The starting design is a 114-residue nanobody, modelled against the edge of a β-sheet and a neighbouring helix in a halobacterial output domain-containing protein from Halogranum. All structures and effects on binding described here are computed, not measured.

Target: MNDEQANGRQSESLAPADRADAATATTVVLSYAPATERVATALSAESYRTYLCRTRRGPVAVGDEFEEFVSCGCGTTRDITLRVEDTVDGAVVTNETRFVFEPRDERGG

Starting nanobody: QVQLVESGGGLVQVGGSLRLSCVVSGSTLSRNVIGWYRQAPGKRREMVADIGSNGKARYAGSVKGRFTISRDNAKKTSYLQMNNVKPEDTGVYYCRLLDVHAYWGQGTQVTVSS

Co-folded model of the target and the binder:
């Protein structure tokens, strides 16, 4: 089980309003690193977006980072980091949330 | 390949009006967000406005009441109507599309003169 919800308990010492309102985020913009075309292509898969909705359900805040990986084909994977850059209409990931990806060279610049 | 082309920038006098357009080409999802950002010399890029396919708009406080964002889904175009412009509105205005990936246009210059 993903412990992201459990980590949110430690964040609750801050007021819940700091994590935006409880409404569904219709869109969450995630930057990814490393920013290669193979990673971009892998992130475009509908199954990957479904995976993120399930594993990252619940409140998110701009600046949250999480480690993931994508399939590069031929049985290989590539580690990536995702960071929340923006949320639209709300800040709670649900089955209705759409993830939008943008490249980030933050780890390399 | 998704591409965004901004147009409508130029010189405008303080208190005047200008309308920017952003035409999206390429295949896109039916649900997306189109936004406008701007960057003044020596400053970082800032959000101006955005609008979802459902017509819900957001505005930066500095432009609320003066600028109006709209979109025509059939033409795949967003408009930014800039009214009562001020010197601080000077900058390069960029269109951003939030589809599966975020896409940016090359920008269009707006210069507000007295």
């Amino acid at each position: 089980m993903n412990d992201e919800q459990a980590n949110g308990r430690q964040s609750e010492s801050l007021a819940p309003a700091d994590r935006a309102d409880a409404a569904t985020a219709t869109t969450v913009v995630l930057s990814y690193a490393p920013a290669t075309e193979r990673v971009a292509t892998a992130l475009s898969a509908e199954s990957y977006r479904t995976y993120l909705c399930r594993t990252r359900r619940g409140p998110v805040a701009v600046g949250d980072e999480f480690e993931e990986f994508v399939s590069c084909g031929c049985g290989t994977t590539r580690d990536i980091t995702l960071r929340v850059e923006d949320t639209v209409d709300g800040a709670v990931v649900t089955n209705e949330t759409r993830f939008v990806f943008e490249p980030r060279d933050e780890r390399g610049g | 390949q998704v591409q965004l082309v901004e147009s409508g920038g130029g010189l405008v006098q303080v208190g005047g009006s200008l309308r920017l357009s952003c035409v999206v080409s390429g295949s896109t999802l039916s649900r997306n967000v189109i936004g406008w950002y701007r960057q003044a010399p020596g400053k970082r890029r800032e959000m101006v406005a955005d609008i979802g396919s459902n017509g819900k708009a957001r505005y930066a406080g500095s432009v609320k009441g003066r600028f109006t964002i709209s979109r025509d889904n059939a033409k795949k175009t967003s408009y930014l109507q800039m009214n009562n412009v001020k010197p601080e509105d000077t900058g390069v205005y960029y269109c951003r599309l939030l589809d599966v990936h975020a896409y940016w246009g090359q920008g269009t210059q707006v210069t507000v003169s007295s």

Numbering runs sequentially along each chain, without an antibody scheme. The binder's CDR3 loop pairs its backbone with target Phe101, while its Leu98 rests on target Val29 and Val100. In CDR2, Lys56 and Arg58 form salt bridges with target Asp89 and Asp86, respectively. Each step modifies the best design so far, the current lead.

## Step 1: positions 32, 100 and 102

Substituting asparagine 32 to tyrosine, valine 100 to glutamate and alanine 102 to valine shifts predicted binding favorably. The binder repositions: residues 100 and 102 lose their backbone bonds to target Phe101, Val102 still meets target Glu102, and Tyr32 finds no stable partner. Binder Arg31 leaves target Arg98, perhaps easing repulsion, although binder Arg44 approaches target Arg83. No single substitution can be credited, and all three carry forward.

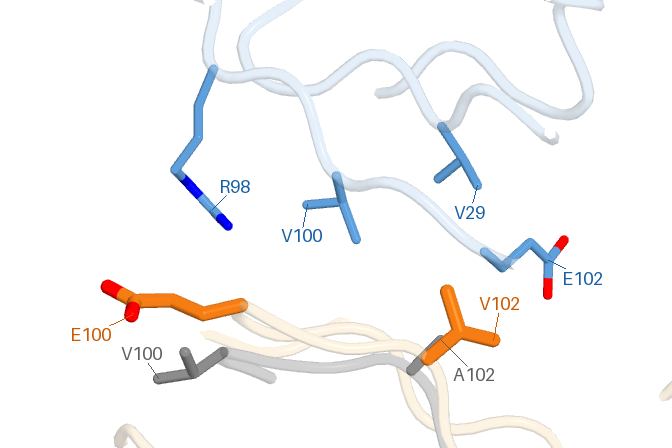
Valine 100 to glutamate and alanine 102 to valine near target Val29, Arg98, Val100 and Glu102, with old side chains gray, new ones orange and the target blue. The close-ups each come from a single predicted structure, whose polar contacts are dashed; the text counts only contacts that most of the models share.

## Step 2: position 54

As a result of changing asparagine 54 to leucine, predicted affinity decreases. Neither side chain holds a consistent target contact, so the interface offers no clear explanation. Asn54 stays.

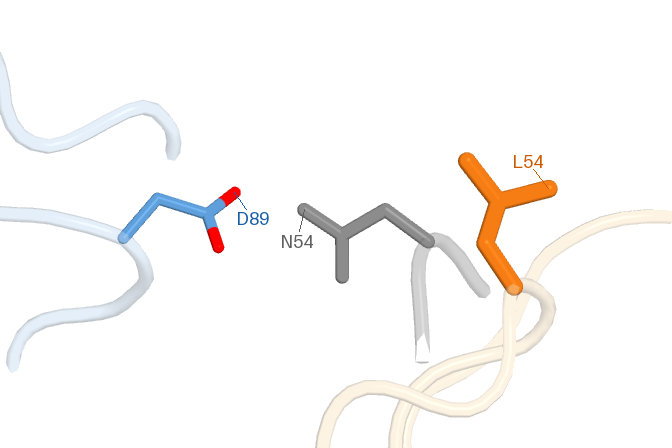
Asparagine 54 to leucine, with target Asp89.

## Step 3: positions 58, 96 and 98

With arginine 58 to lysine, arginine 96 to asparagine and leucine 98 to phenylalanine installed, the design is expected to be a far inferior binder. It cannot be reliably placed on the target. In the current lead, both arginines form salt bridges with target Asp86, and Leu98 lies against target Val29 and Val100. Disturbing any of these could be responsible.

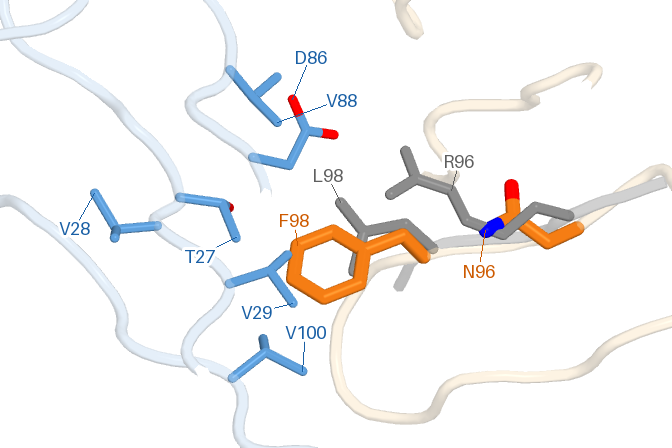
Leucine 98 to phenylalanine and arginine 96 to asparagine, overlaid on the lead's pose near target Val29, Asp86 and Val100.

## Step 4: positions 54, 98 and 99

Relative to the current lead, asparagine 54 to serine, leucine 98 to phenylalanine and aspartate 99 to asparagine make the predicted interaction much weaker. No dependable pose emerges. Of the residues replaced, only Leu98 has substantial contacts. A rigid ring might crowd the target's two valines, but the other substitutions could equally be at fault.

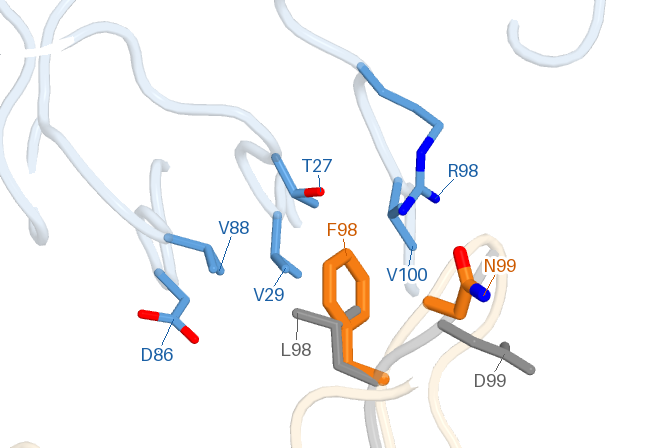
Leucine 98 to phenylalanine and aspartate 99 to asparagine, overlaid on the lead's pose near target Val29, Arg98 and Val100.

## Step 5: positions 56, 96 and 101

The variant combining lysine 56 to aspartate, arginine 96 to histidine and histidine 101 to phenylalanine is predicted to be strongly affinity-reducing. Its placement is uncertain. Binder Lys56 and His101 contribute little contact in the current lead, but histidine is probably too short and too weakly charged to replace Arg96 against target Asp86. The new aspartate might also repel target Asp89.

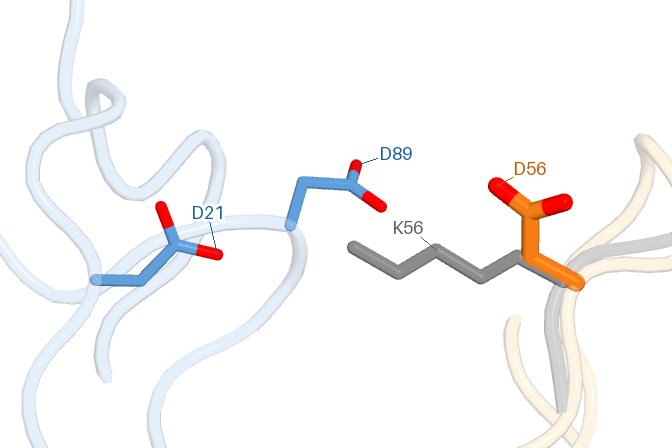
Lysine 56 to aspartate, overlaid on the lead's pose with target Asp21 and Asp89.

## Step 6: position 58

Arginine 58 to leucine, placed in the current lead, shifts predicted binding very unfavorably. The binder no longer settles into a reliable position. Arg58 supplies a salt bridge to target Asp86 and a hydrogen bond to the backbone of target Thr87. Leucine's hydrocarbon side chain can make neither, which likely explains the loss.

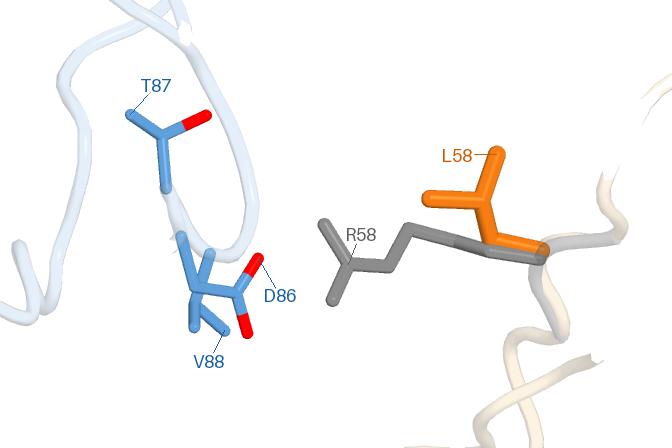
Arginine 58 to leucine, overlaid on the lead's pose beside target Asp86, Thr87 and Val88.

## Step 7: positions 96, 98 and 99

After arginine 96 to asparagine, leucine 98 to alanine and aspartate 99 to serine, computed affinity falls sharply. There is no trustworthy pose to inspect. Asparagine removes a charge that faces target Asp86, and alanine offers little bulk to cover target Val29 and Val100, but their effects cannot be separated here.

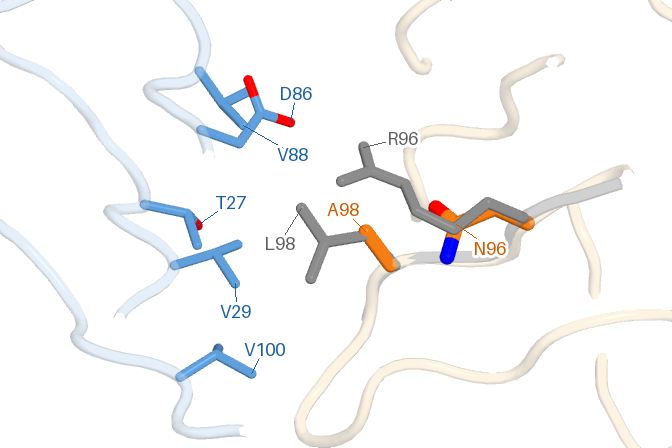
Leucine 98 to alanine and arginine 96 to asparagine, overlaid on the lead's pose near target Val29, Asp86 and Val100.

## Step 8: position 30

With serine 30 to alanine installed, the design is predicted to be a superior binder. This CDR1 position has no lasting target contact before or after, so contacts leave the gain unexplained. Ala30 joins the current lead.

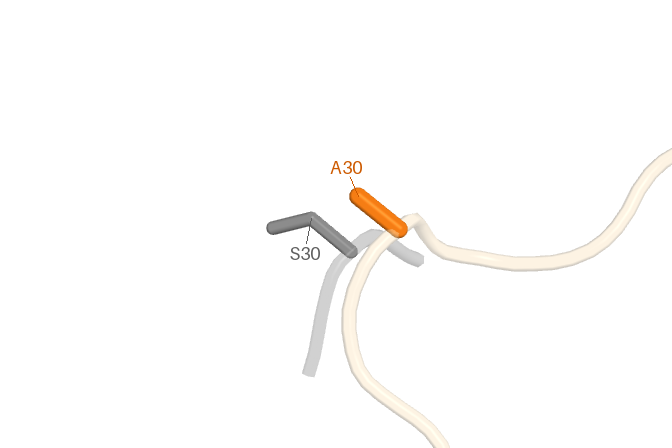
Serine 30 to alanine, with no target residue near enough to draw.

## Step 9: position 99

Compared with the current lead, aspartate 99 to asparagine makes the modelled interaction much weaker. Asp99 makes a backbone hydrogen bond to target Arg98, whereas Asn99 only grazes target Arg98 and Val100. The two side chains are similar in shape, so the negative charge may help hold the loop in place. This substitution could also account for step 4.

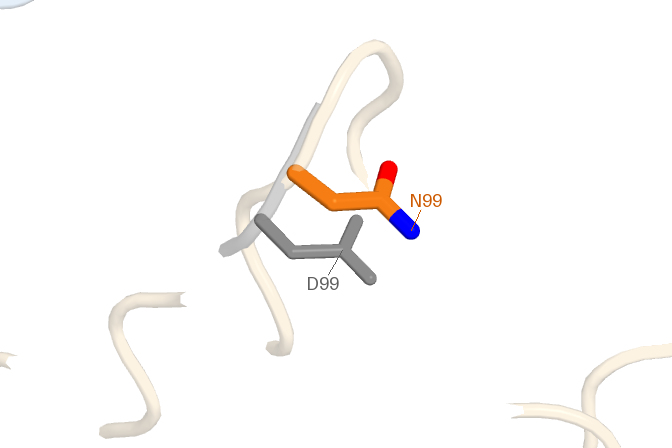
Aspartate 99 to asparagine, with no target residue near enough to draw.

## Step 10: position 101

The histidine 101 to glycine variant is classed as strongly affinity-reducing in the prediction. Both residues merely brush target Val100, but the binder moves, bringing its Val102 against that valine. Glycine offers no side chain for packing and may make CDR3 too flexible.

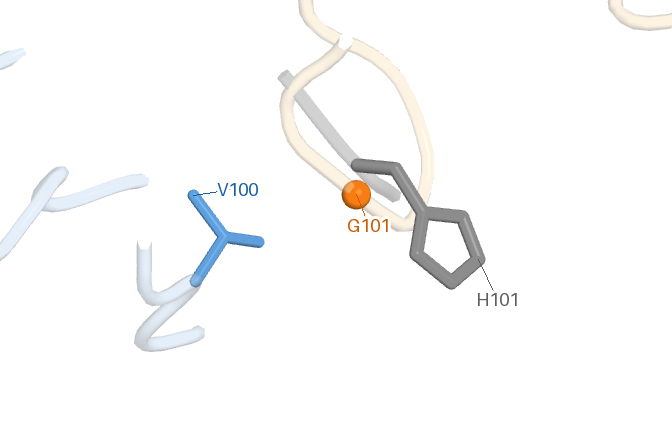
Histidine 101 to glycine, beside target Val100.

## Step 11: position 101

Introducing histidine 101 to phenylalanine shifts predicted binding very favorably. Where histidine makes only glancing contact, the new ring nestles against target Tyr32, Ala40 and Phe101, a patch that appears to suit a large nonpolar aromatic group.

The pose adjusts as well. Binder Arg58 now lies on target Val88, and Glu100 gains a backbone hydrogen bond to target Arg49. Binder Arg44 leaves target Arg83, although Arg31 returns near target Arg98 and Trp104 loses a hydrogen bond to target Glu102. Phe101 carries forward, which suggests that its companion substitutions caused the loss in step 5.

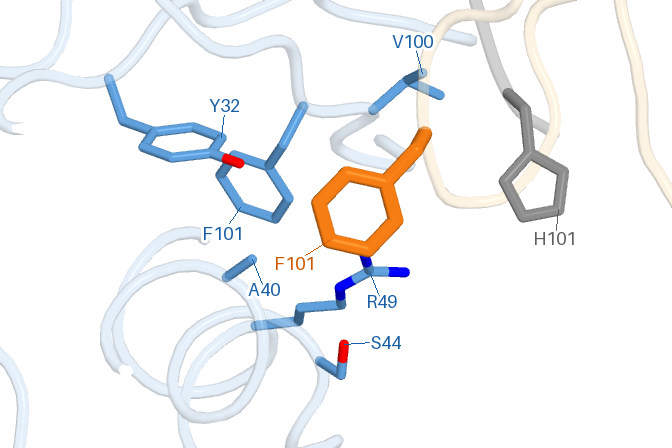
Histidine 101 to phenylalanine, among target Tyr32, Ala40 and Phe101.

## Step 12: position 56

Following lysine 56 to arginine, predicted affinity roughly holds. Lys56 by now rests against target Asp89, and arginine keeps that contact while adding a salt bridge. Water may compete for this charge pair, limiting its value. Lys56 stays.

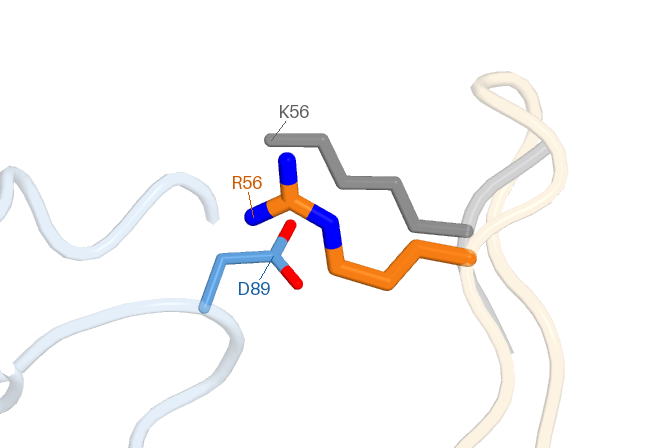
Lysine 56 to arginine, beside target Asp89.

## Step 13: position 31

With arginine 31 to lysine installed, the design is expected to be an essentially equivalent binder. Arg31 lies against the like-charged target Arg98, while Lys31 makes a backbone hydrogen bond to it instead. Both are long and positive, which may explain the tie. Arg31 is retained.

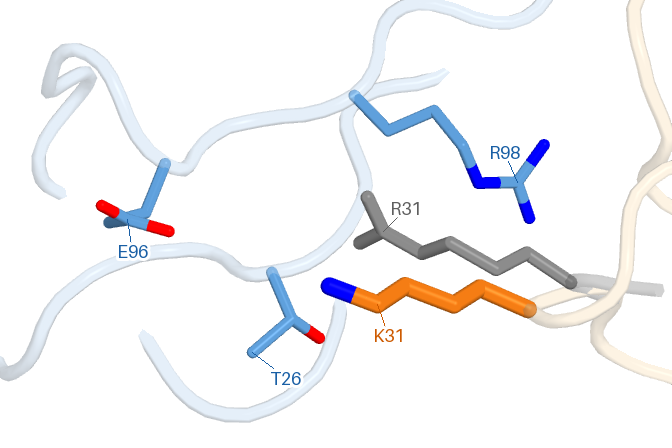
Arginine 31 to lysine, near target Thr26, Glu96 and Arg98.

## Step 14: position 96

Relative to the current lead, arginine 96 to asparagine makes the predicted interaction far weaker. The binder cannot be placed with any certainty. Short, neutral asparagine cannot form the salt bridge to target Asp86, so this pairing looks central. Its removal may have been enough to undermine steps 3, 5 and 7.

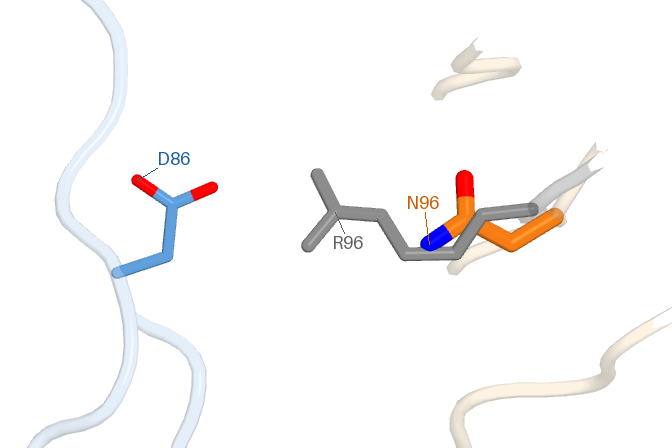
Arginine 96 to asparagine, overlaid on the lead's pose beside target Asp86.

## Step 15: positions 31, 58 and 101

Together, arginine 31 to tyrosine, arginine 58 to lysine and phenylalanine 101 to leucine are predicted to be strongly affinity-reducing. The resulting pose is unreliable. Lysine keeps the charge but may not reproduce arginine's contacts with target Asp86, Thr87 and Val88. The binder also gives up its ring at 101 and alters a neighbour of target Arg98, so the cause is unresolved.

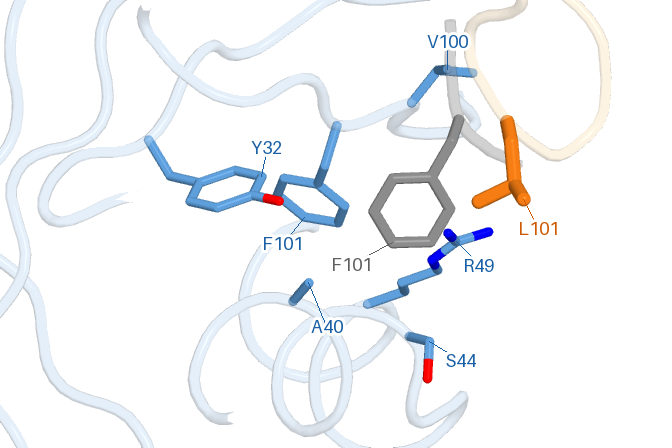
Phenylalanine 101 to leucine, near target Tyr32, Ala40 and Phe101.

## Step 16: position 101

On its own, phenylalanine 101 to leucine shifts predicted binding very unfavorably. Leucine loses the packing against target Tyr32 and Ala40 and only skims target Val100 and Phe101. Being hydrophobic is apparently insufficient, and the ring's size and flat shape seem to matter.

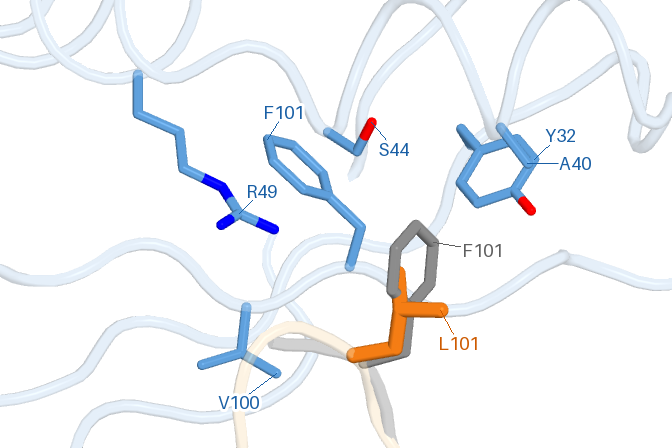
Phenylalanine 101 to leucine, with target Tyr32, Ala40, Val100 and Phe101.

## Step 17: positions 31, 99 and 100

With arginine 31 to lysine, aspartate 99 to glutamate and glutamate 100 to leucine, predicted affinity stays about level. Lys31 scarcely reaches target Arg98, while Glu99 keeps both the negative charge and the backbone bond to it. Leu100 lies against target Ser44, Arg49 and Phe101, preserving the backbone pairing with Phe101 but losing the hydrogen bond to Arg49. Despite extra packing elsewhere, the current lead stands.

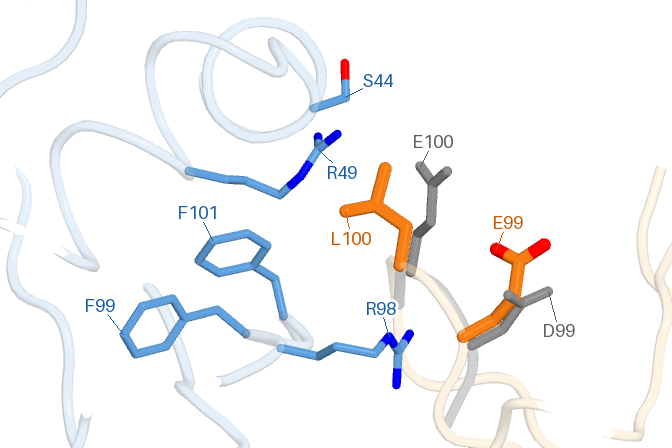
Glutamate 100 to leucine and aspartate 99 to glutamate, near target Ser44, Arg49, Arg98 and Phe101.

## What this target wants

The best design is that of step 11, carrying Ala30, Tyr32, Glu100, Phe101 and Val102, and its predicted binding is far better than the starting design's.

Final nanobody: QVQLVESGGGLVQVGGSLRLSCVVSGSTLARYVIGWYRQAPGKRREMVADIGSNGKARYAGSVKGRFTISRDNAKKTSYLQMNNVKPEDTGVYYCRLLDEFVYWGQGTQVTVSS

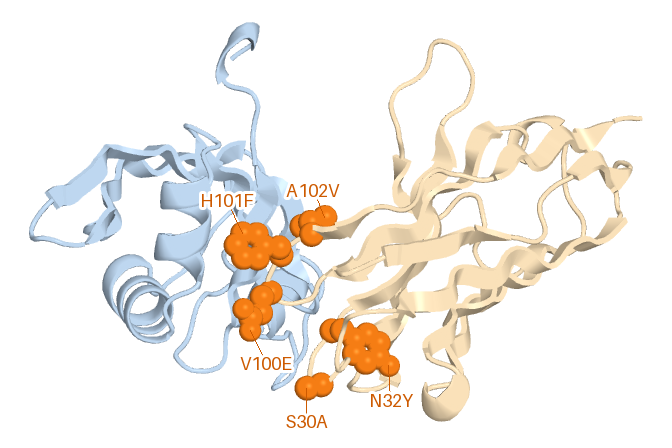
The final complex, with the target pale blue, the binder pale orange and side chains that differ from the start as orange spheres.

The predictions favor two anchors on the binder: phenylalanine at 101, against target Tyr32, Ala40 and Phe101, and arginines at 58 and 96, both paired with target Asp86. They also favor an acidic residue at 99 and a CDR3 whose backbone at 100 and 102 bonds to target Phe101. Leu98 covers target Val29 and Val100 and is sensible to keep, though it is never varied alone.

Away from the anchors, the predictions prefer alanine to serine at 30 and asparagine to leucine at 54, where Asn54 ends up hydrogen-bonded to target Asp89. Lysine and arginine serve about equally at 31 and 56. The changes to avoid, judging by the modelled losses, are removing either anchoring arginine, neutralizing position 99 and shrinking the ring at 101.